The starting design is a 94-residue helical minibinder, set against a YlbF family regulator from Alicyclobacillaceae (possibly just one domain of it).

Target: MTNAEMLEDAKIEEWSARADEVAEMIRESDVAAQFWQAREKMSRHARAIELFEMLKQKTNNIKVLESHYGLEHPRLVQAKAELTHIEDELSQIPVAFQYQCAQSELNMVVQEVVQRLMQRLRPVLPIEPGPRQGCGHGPDGQGCTCGESH

Starting binder: MTPEELAERYLSTDPEEFEKLDSPEVKALWSPEFFVELGKELAEVPDPEERARRFRNSMEYRARKEKEDLEEALEVLKGLIILAMALKEVLENQ

The binder lays helix 5 along the target's helices, with Leu74, Leu77, Ile81 and Met85 making largely hydrophobic contacts. Helix 4 rests on the target's loop from Val124 to Ile127. All structures and binding outcomes here are computed, and none has been tested experimentally. Each candidate applies swaps to the reference, the best design so far.

## Position 86

The binder's Ala86 sits in helix 5 against the target's Trp15. Does Ala86Gln reduce predicted affinity?

Result: Yes, affinity seems to drop, and no reliable pose emerges. The space beside the tryptophan ring may be too tight for a long polar side chain.

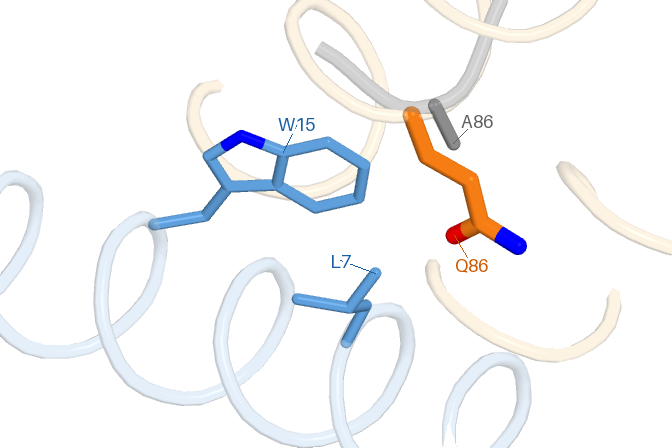
Ala86Gln near the target's Leu7 and Trp15, with the old side chain gray, the new one orange and target residues blue. Dashes in these pictures mark polar contacts in a single prediction; the description keeps to bonds found in a majority of the models.

## Positions 69 and 74

The binder's loop residue Asp69 has no steady partner, while Leu74 in helix 5 meets the target's Ala23, Ile26 and Arg27. Is there any binding benefit from Asp69Gln/Leu74Ser?

Result: None. The pair is a large predicted liability, with no trustworthy pose. Losing leucine's hydrophobic bulk is a plausible cause, though neither swap is tested alone.

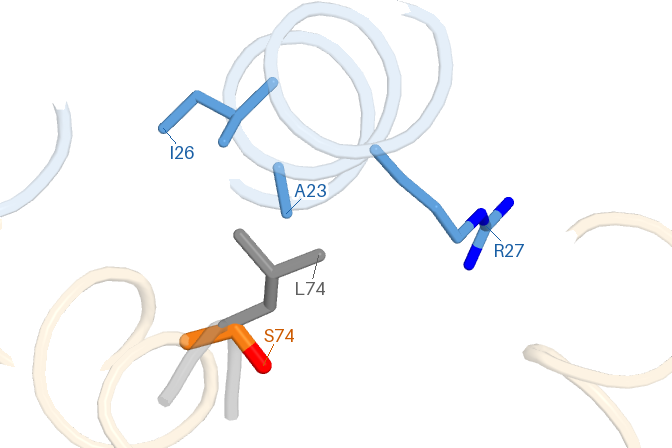
Leu74Ser beside the target's Ala23, Ile26 and Arg27.

## Positions 36, 81 and 85

Val36 in binder helix 3 touches the target's Ile12. In helix 5, Ile81 touches the target's Ala19 and Val22, and Met85 its Trp15 and Arg18. Would Val36Ala/Ile81Leu/Met85Leu make the binder better?

Result: Probably not; it looks far worse, and its placement is uncertain. All three stay hydrophobic, so size and shape may matter here.

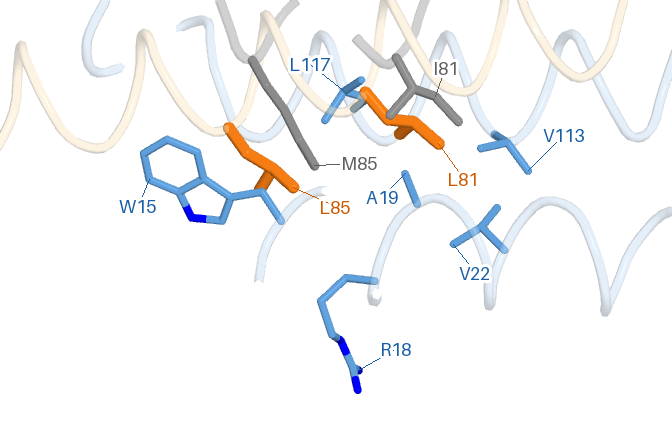
Ile81Leu and Met85Leu among the target's Trp15, Arg18, Ala19, Val22, Val113 and Leu117.

## Positions 63 and 67

Neither Ala63 in binder helix 4 nor Lys67 in the following loop steadily touches the target. How does Ala63Gly/Lys67Tyr fare against the reference?

Result: It is predicted to fare far better and becomes the reference. The pose shifts: Gly63 grazes the target's Asn107, Val110, Gln111 and Val114, and Tyr67 makes a backbone hydrogen bond with its Gln103. The binder's Phe55 now reaches the target's Leu121, and Met59 its Val114. Removing a methyl group may let helix 4 settle closer, but either swap could be responsible.

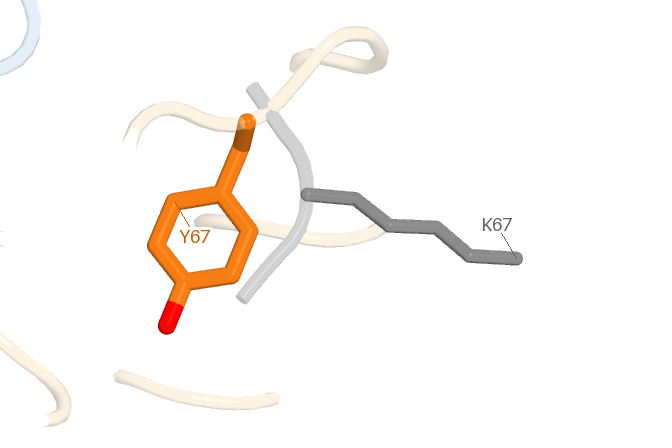
Lys67Tyr, with the old binder laid onto the new pose and no target residue near enough to draw.

## Position 84

Ala84 in binder helix 5 now rests on the target's Leu117. Does Ala84Ser weaken predicted binding?

Result: No, affinity seems to rise, and the swap joins the reference. Serine stays small and keeps the same contact. With no new hydrogen bond to the target, the contacts leave the gain unexplained.

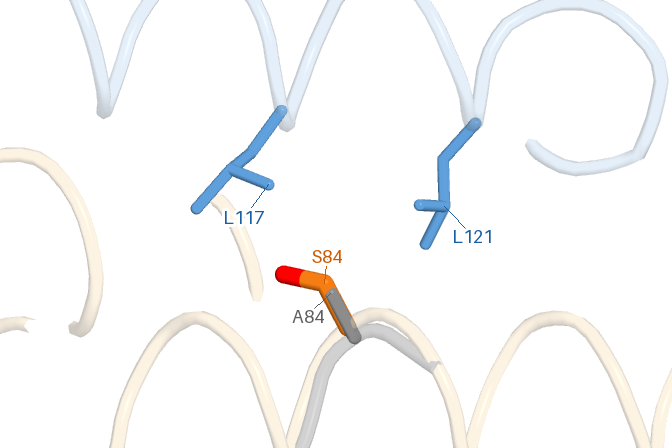
Ala84Ser beside the target's Leu117 and Leu121.

## Positions 59, 81 and 87

Met59 in binder helix 4 covers the target's Val114, Leu117 and Met118. In helix 5, Ile81 meets the target's Ala19, Val22 and Leu117, and Leu87 its Leu121. Does Met59Trp/Ile81Val/Leu87Glu bring any benefit?

Result: None; the predicted cost is large. Trp59 keeps only the target's Val114, Val81 loses its Val22, and Glu87 puts a charge against its Leu121. Any of these could spoil the hydrophobic fit.

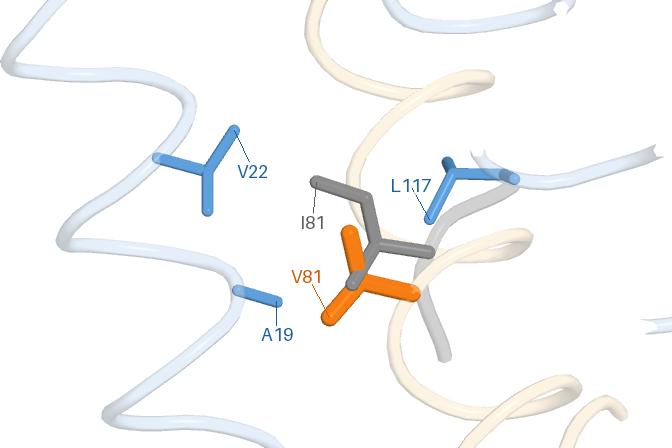
Ile81Val near the target's Ala19, Val22 and Leu117.

## Positions 56 and 92

Arg56 in binder helix 4 lies on the target's Met118, while Glu92 in helix 5 only brushes its Val124. Would Arg56Tyr/Glu92Pro improve the binder?

Result: Probably not; it looks much worse. The pose moves, and Tyr56 trades the target's Met118 for Ile127, Gln133 and a hydrogen bond to the Glu128 backbone. Pro92 has no steady contact and may disturb the helix end.

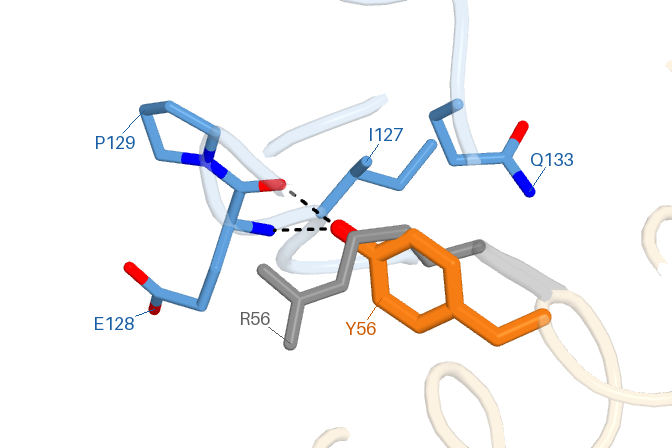
Arg56Tyr near the target's Ile127, Glu128, Pro129 and Gln133.

## Positions 19 and 92

The binder's loop residue Glu19 has no steady contact, and Glu92 skims the target's Val124. How does Glu19Met/Glu92Lys compare with the reference?

Result: It is predicted to fare worse. Neither new residue engages the target, so the cause is unclear, although the binder's Phe55 and Met59 both lose some packing.

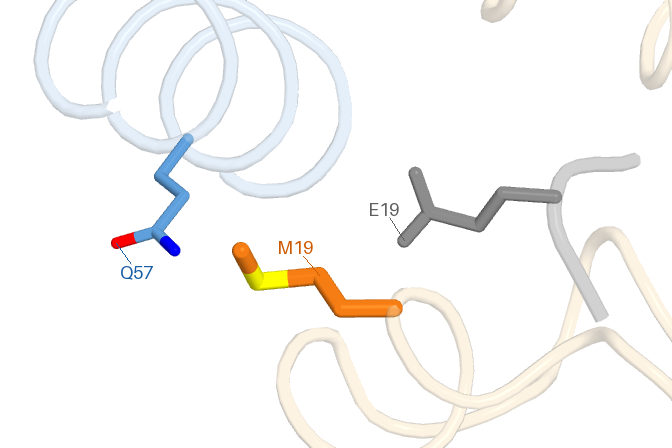
Glu19Met near the target's Gln57.

## Position 52

Ala52 in binder helix 4 nestles against the target's Leu125, Pro126 and Ile127. Does Ala52Val lower predicted affinity?

Result: No, affinity seems steady, and the reference stands. Valine keeps the same partners, but the binder's Pro48 and Glu49 lose the target's Pro126. Small gains and losses may cancel.

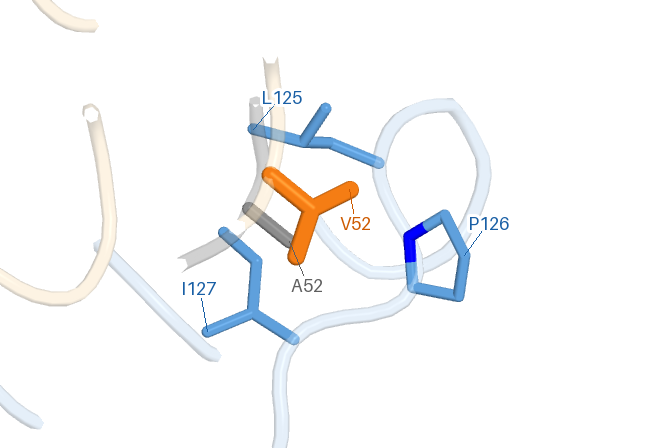
Ala52Val against the target's Leu125, Pro126 and Ile127.

## Positions 49 and 56

In binder helix 4, Glu49 touches the target's Pro126 and Arg56 its Met118. Is anything gained from Glu49Ser/Arg56Asn?

Result: No, the pair is a large predicted liability. The pose shifts, leaving Ser49 barely reaching the target's Pro126 and Asn56 barely reaching its Ile127. Short polar side chains may offer too little surface for packing.

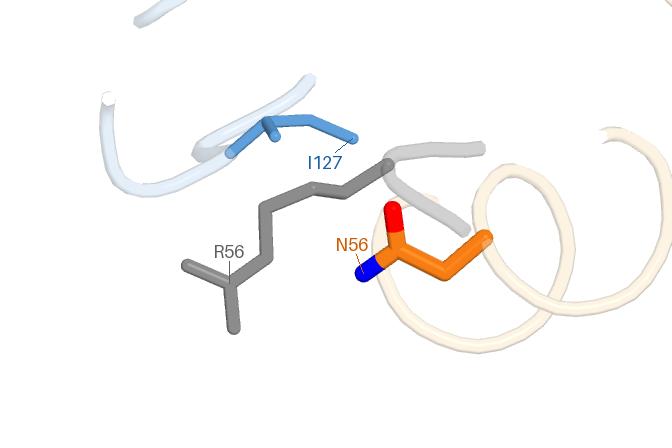
Arg56Asn near the target's Ile127.

## Position 91

Leu91, near the end of binder helix 5, leans on the target's Val124. Would Leu91Asn make a better binder?

Result: Probably not; it looks far worse. Asparagine hardly reaches that valine, the pose moves, and the binder's Phe55 loses the target's Leu121. A hydrophobic anchor seems to have been lost.

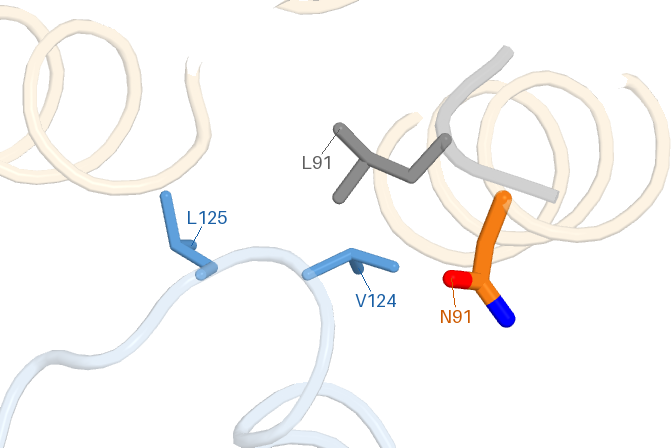
Leu91Asn beside the target's Val124 and Leu125.

## Position 84 again

Ser84 in binder helix 5 sits against the target's Leu117. How does Ser84Tyr fare?

Result: It is predicted to fare far worse. Tyrosine touches the target's Leu117, Arg120 and Leu121, but the pose shifts and the binder's Phe55 and Met59 lose contacts in that area. The ring probably acts as a wedge where alanine and serine fit.

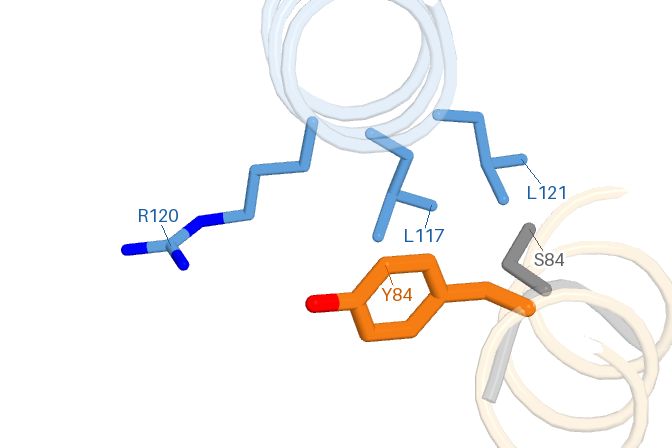
Ser84Tyr among the target's Leu117, Arg120 and Leu121.

## Position 91 again

The binder's Leu91 still rests on the target's Val124. Does Leu91Gln reduce predicted affinity?

Result: Yes, affinity seems to fall sharply. Glutamine does reach the valine, yet the pose shifts and the binder's Phe55 and Met59 lose packing. Taken with asparagine, this suggests that reach cannot replace hydrophobic character.

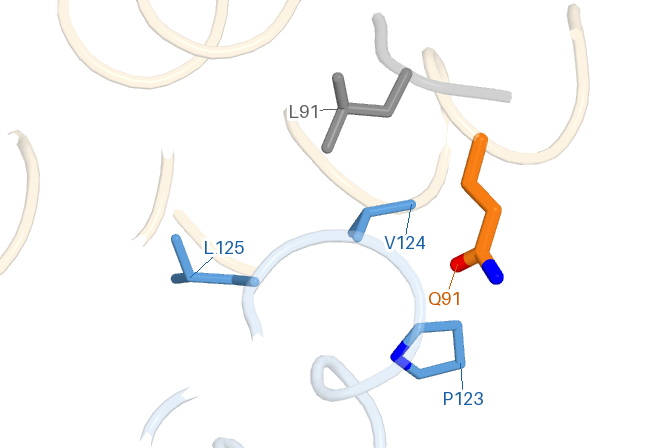
Leu91Gln near the target's Pro123, Val124 and Leu125.

## Positions 67 and 86

The binder's loop residue Tyr67 has a backbone hydrogen bond with the target's Gln103, and Ala86 in helix 5 touches its Trp15. Is there any benefit from Tyr67Ala/Ala86Val?

Result: None; the predicted penalty is large. The pose changes, Ala67 has no steady contact, and Val86 stays on the target's Trp15. Losing the ring, crowding the tryptophan or both could explain it.

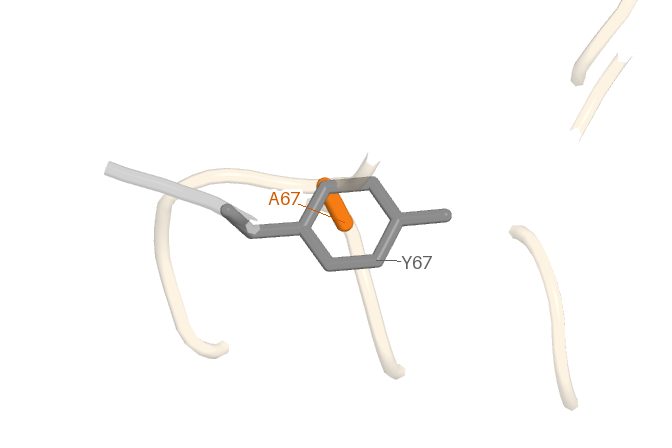
Tyr67Ala, with no target residue close enough to draw.

## Positions 56, 62 and 68

In binder helix 4, Arg56 touches the target's Met118 and Arg62 has no steady partner. The loop's Glu68 makes a backbone hydrogen bond with the target's Arg39 and a salt bridge with the target's Lys56. Would Arg56Lys/Arg62Tyr/Glu68Asp improve the binder?

Result: Probably, yes, and all three enter the reference. The binder's Lys56 keeps the target's Met118, adds Ile127 and hydrogen-bonds to the Glu128 backbone. Tyr62 grazes the target's Val110, and Asp68 makes only glancing contacts. Lysine's reach may help, but the credit cannot be divided.

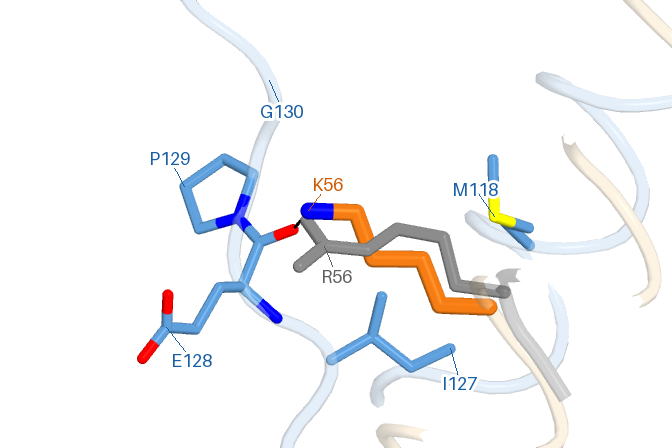
Arg56Lys near the target's Met118, Ile127, Glu128, Pro129 and Gly130.

## Positions 36, 55 and 66

Val36 in binder helix 3 touches the target's Ile12 and Trp15. Phe55 in helix 4 spans the target's Met118, Leu121, Leu125 and Ile127, and the loop's Glu66 brushes its Gln103 and Asn107. How does Val36Leu/Phe55Leu/Glu66Arg compare?

Result: It is predicted to fare about equally and is not kept. Leu55 loses the target's Met118 and Ile127, while Leu36 adds its Glu8 and Arg66 hydrogen-bonds to its Gln103. These changes may offset one another.

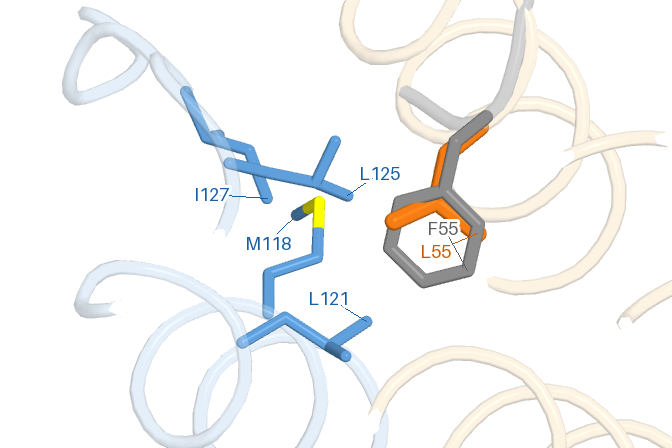
Phe55Leu among the target's Met118, Leu121, Leu125 and Ile127.

## Positions 49 and 56 again

In binder helix 4, Glu49 touches the target's Pro126, and Lys56 contacts its Met118, Ile127 and Glu128 backbone. Does Glu49Phe/Lys56Ile weaken predicted binding?

Result: No, affinity seems steady, and the reference stays. Both new residues keep the old packing partners. The hydrogen bond to the target's Glu128 disappears, so it may be dispensable.

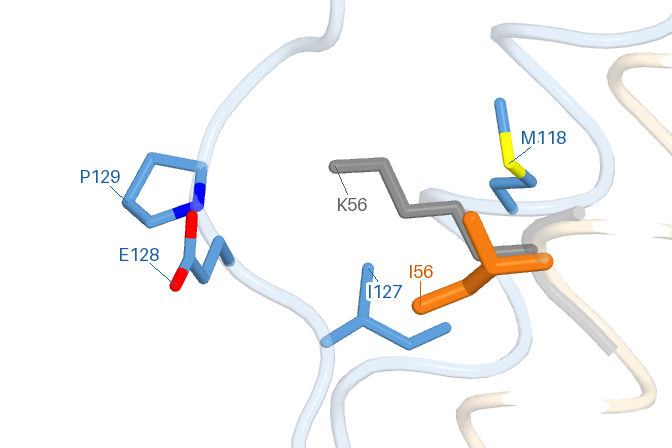
Lys56Ile near the target's Met118, Ile127, Glu128 and Pro129.

## What this target wants

The best design carries Arg56Lys/Arg62Tyr/Ala63Gly/Lys67Tyr/Glu68Asp/Ala84Ser. It is predicted to bind far better than the start, with a confidently modelled interface.

Final binder: MTPEELAERYLSTDPEEFEKLDSPEVKALWSPEFFVELGKELAEVPDPEERARRFKNSMEYYGRKEYDDLEEALEVLKGLIILSMALKEVLENQ

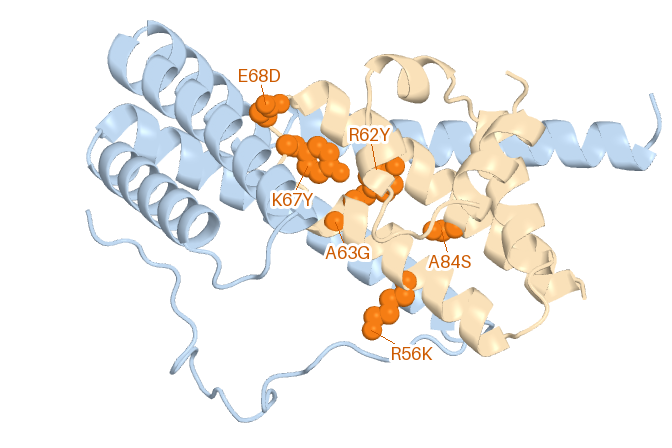
The final complex, with the target pale blue, the binder pale orange and changed side chains as orange spheres.

The predictions favor a closely fitted hydrophobic face on binder helix 5: Leu74, Ile81, Met85 and Leu87, though these were only changed in groups, and Leu91 against the target's Val124 and Leu125. Small residues suit positions 84 and 86. Around this face, the binder's Glu71, Lys78 and Glu89 form modelled salt bridges with the target's Arg27, Asp20 and Lys11, respectively.

On helix 4, they favor keeping Phe55 and Met59 on the target's hydrophobic patch from Val114 to Ile127, with Gly63 and Tyr67 together near its Gln103 to Gln111. Position 52 accepts alanine or valine. At 56, the better designs keep a side chain on the target's Met118, as arginine, lysine and isoleucine all do.

The predictions argue against polar amides at 91, a bulky ring at 84 and glutamine at 86. Extra contacts at one position appear to be a poor trade when helix 4 loses its fit in return.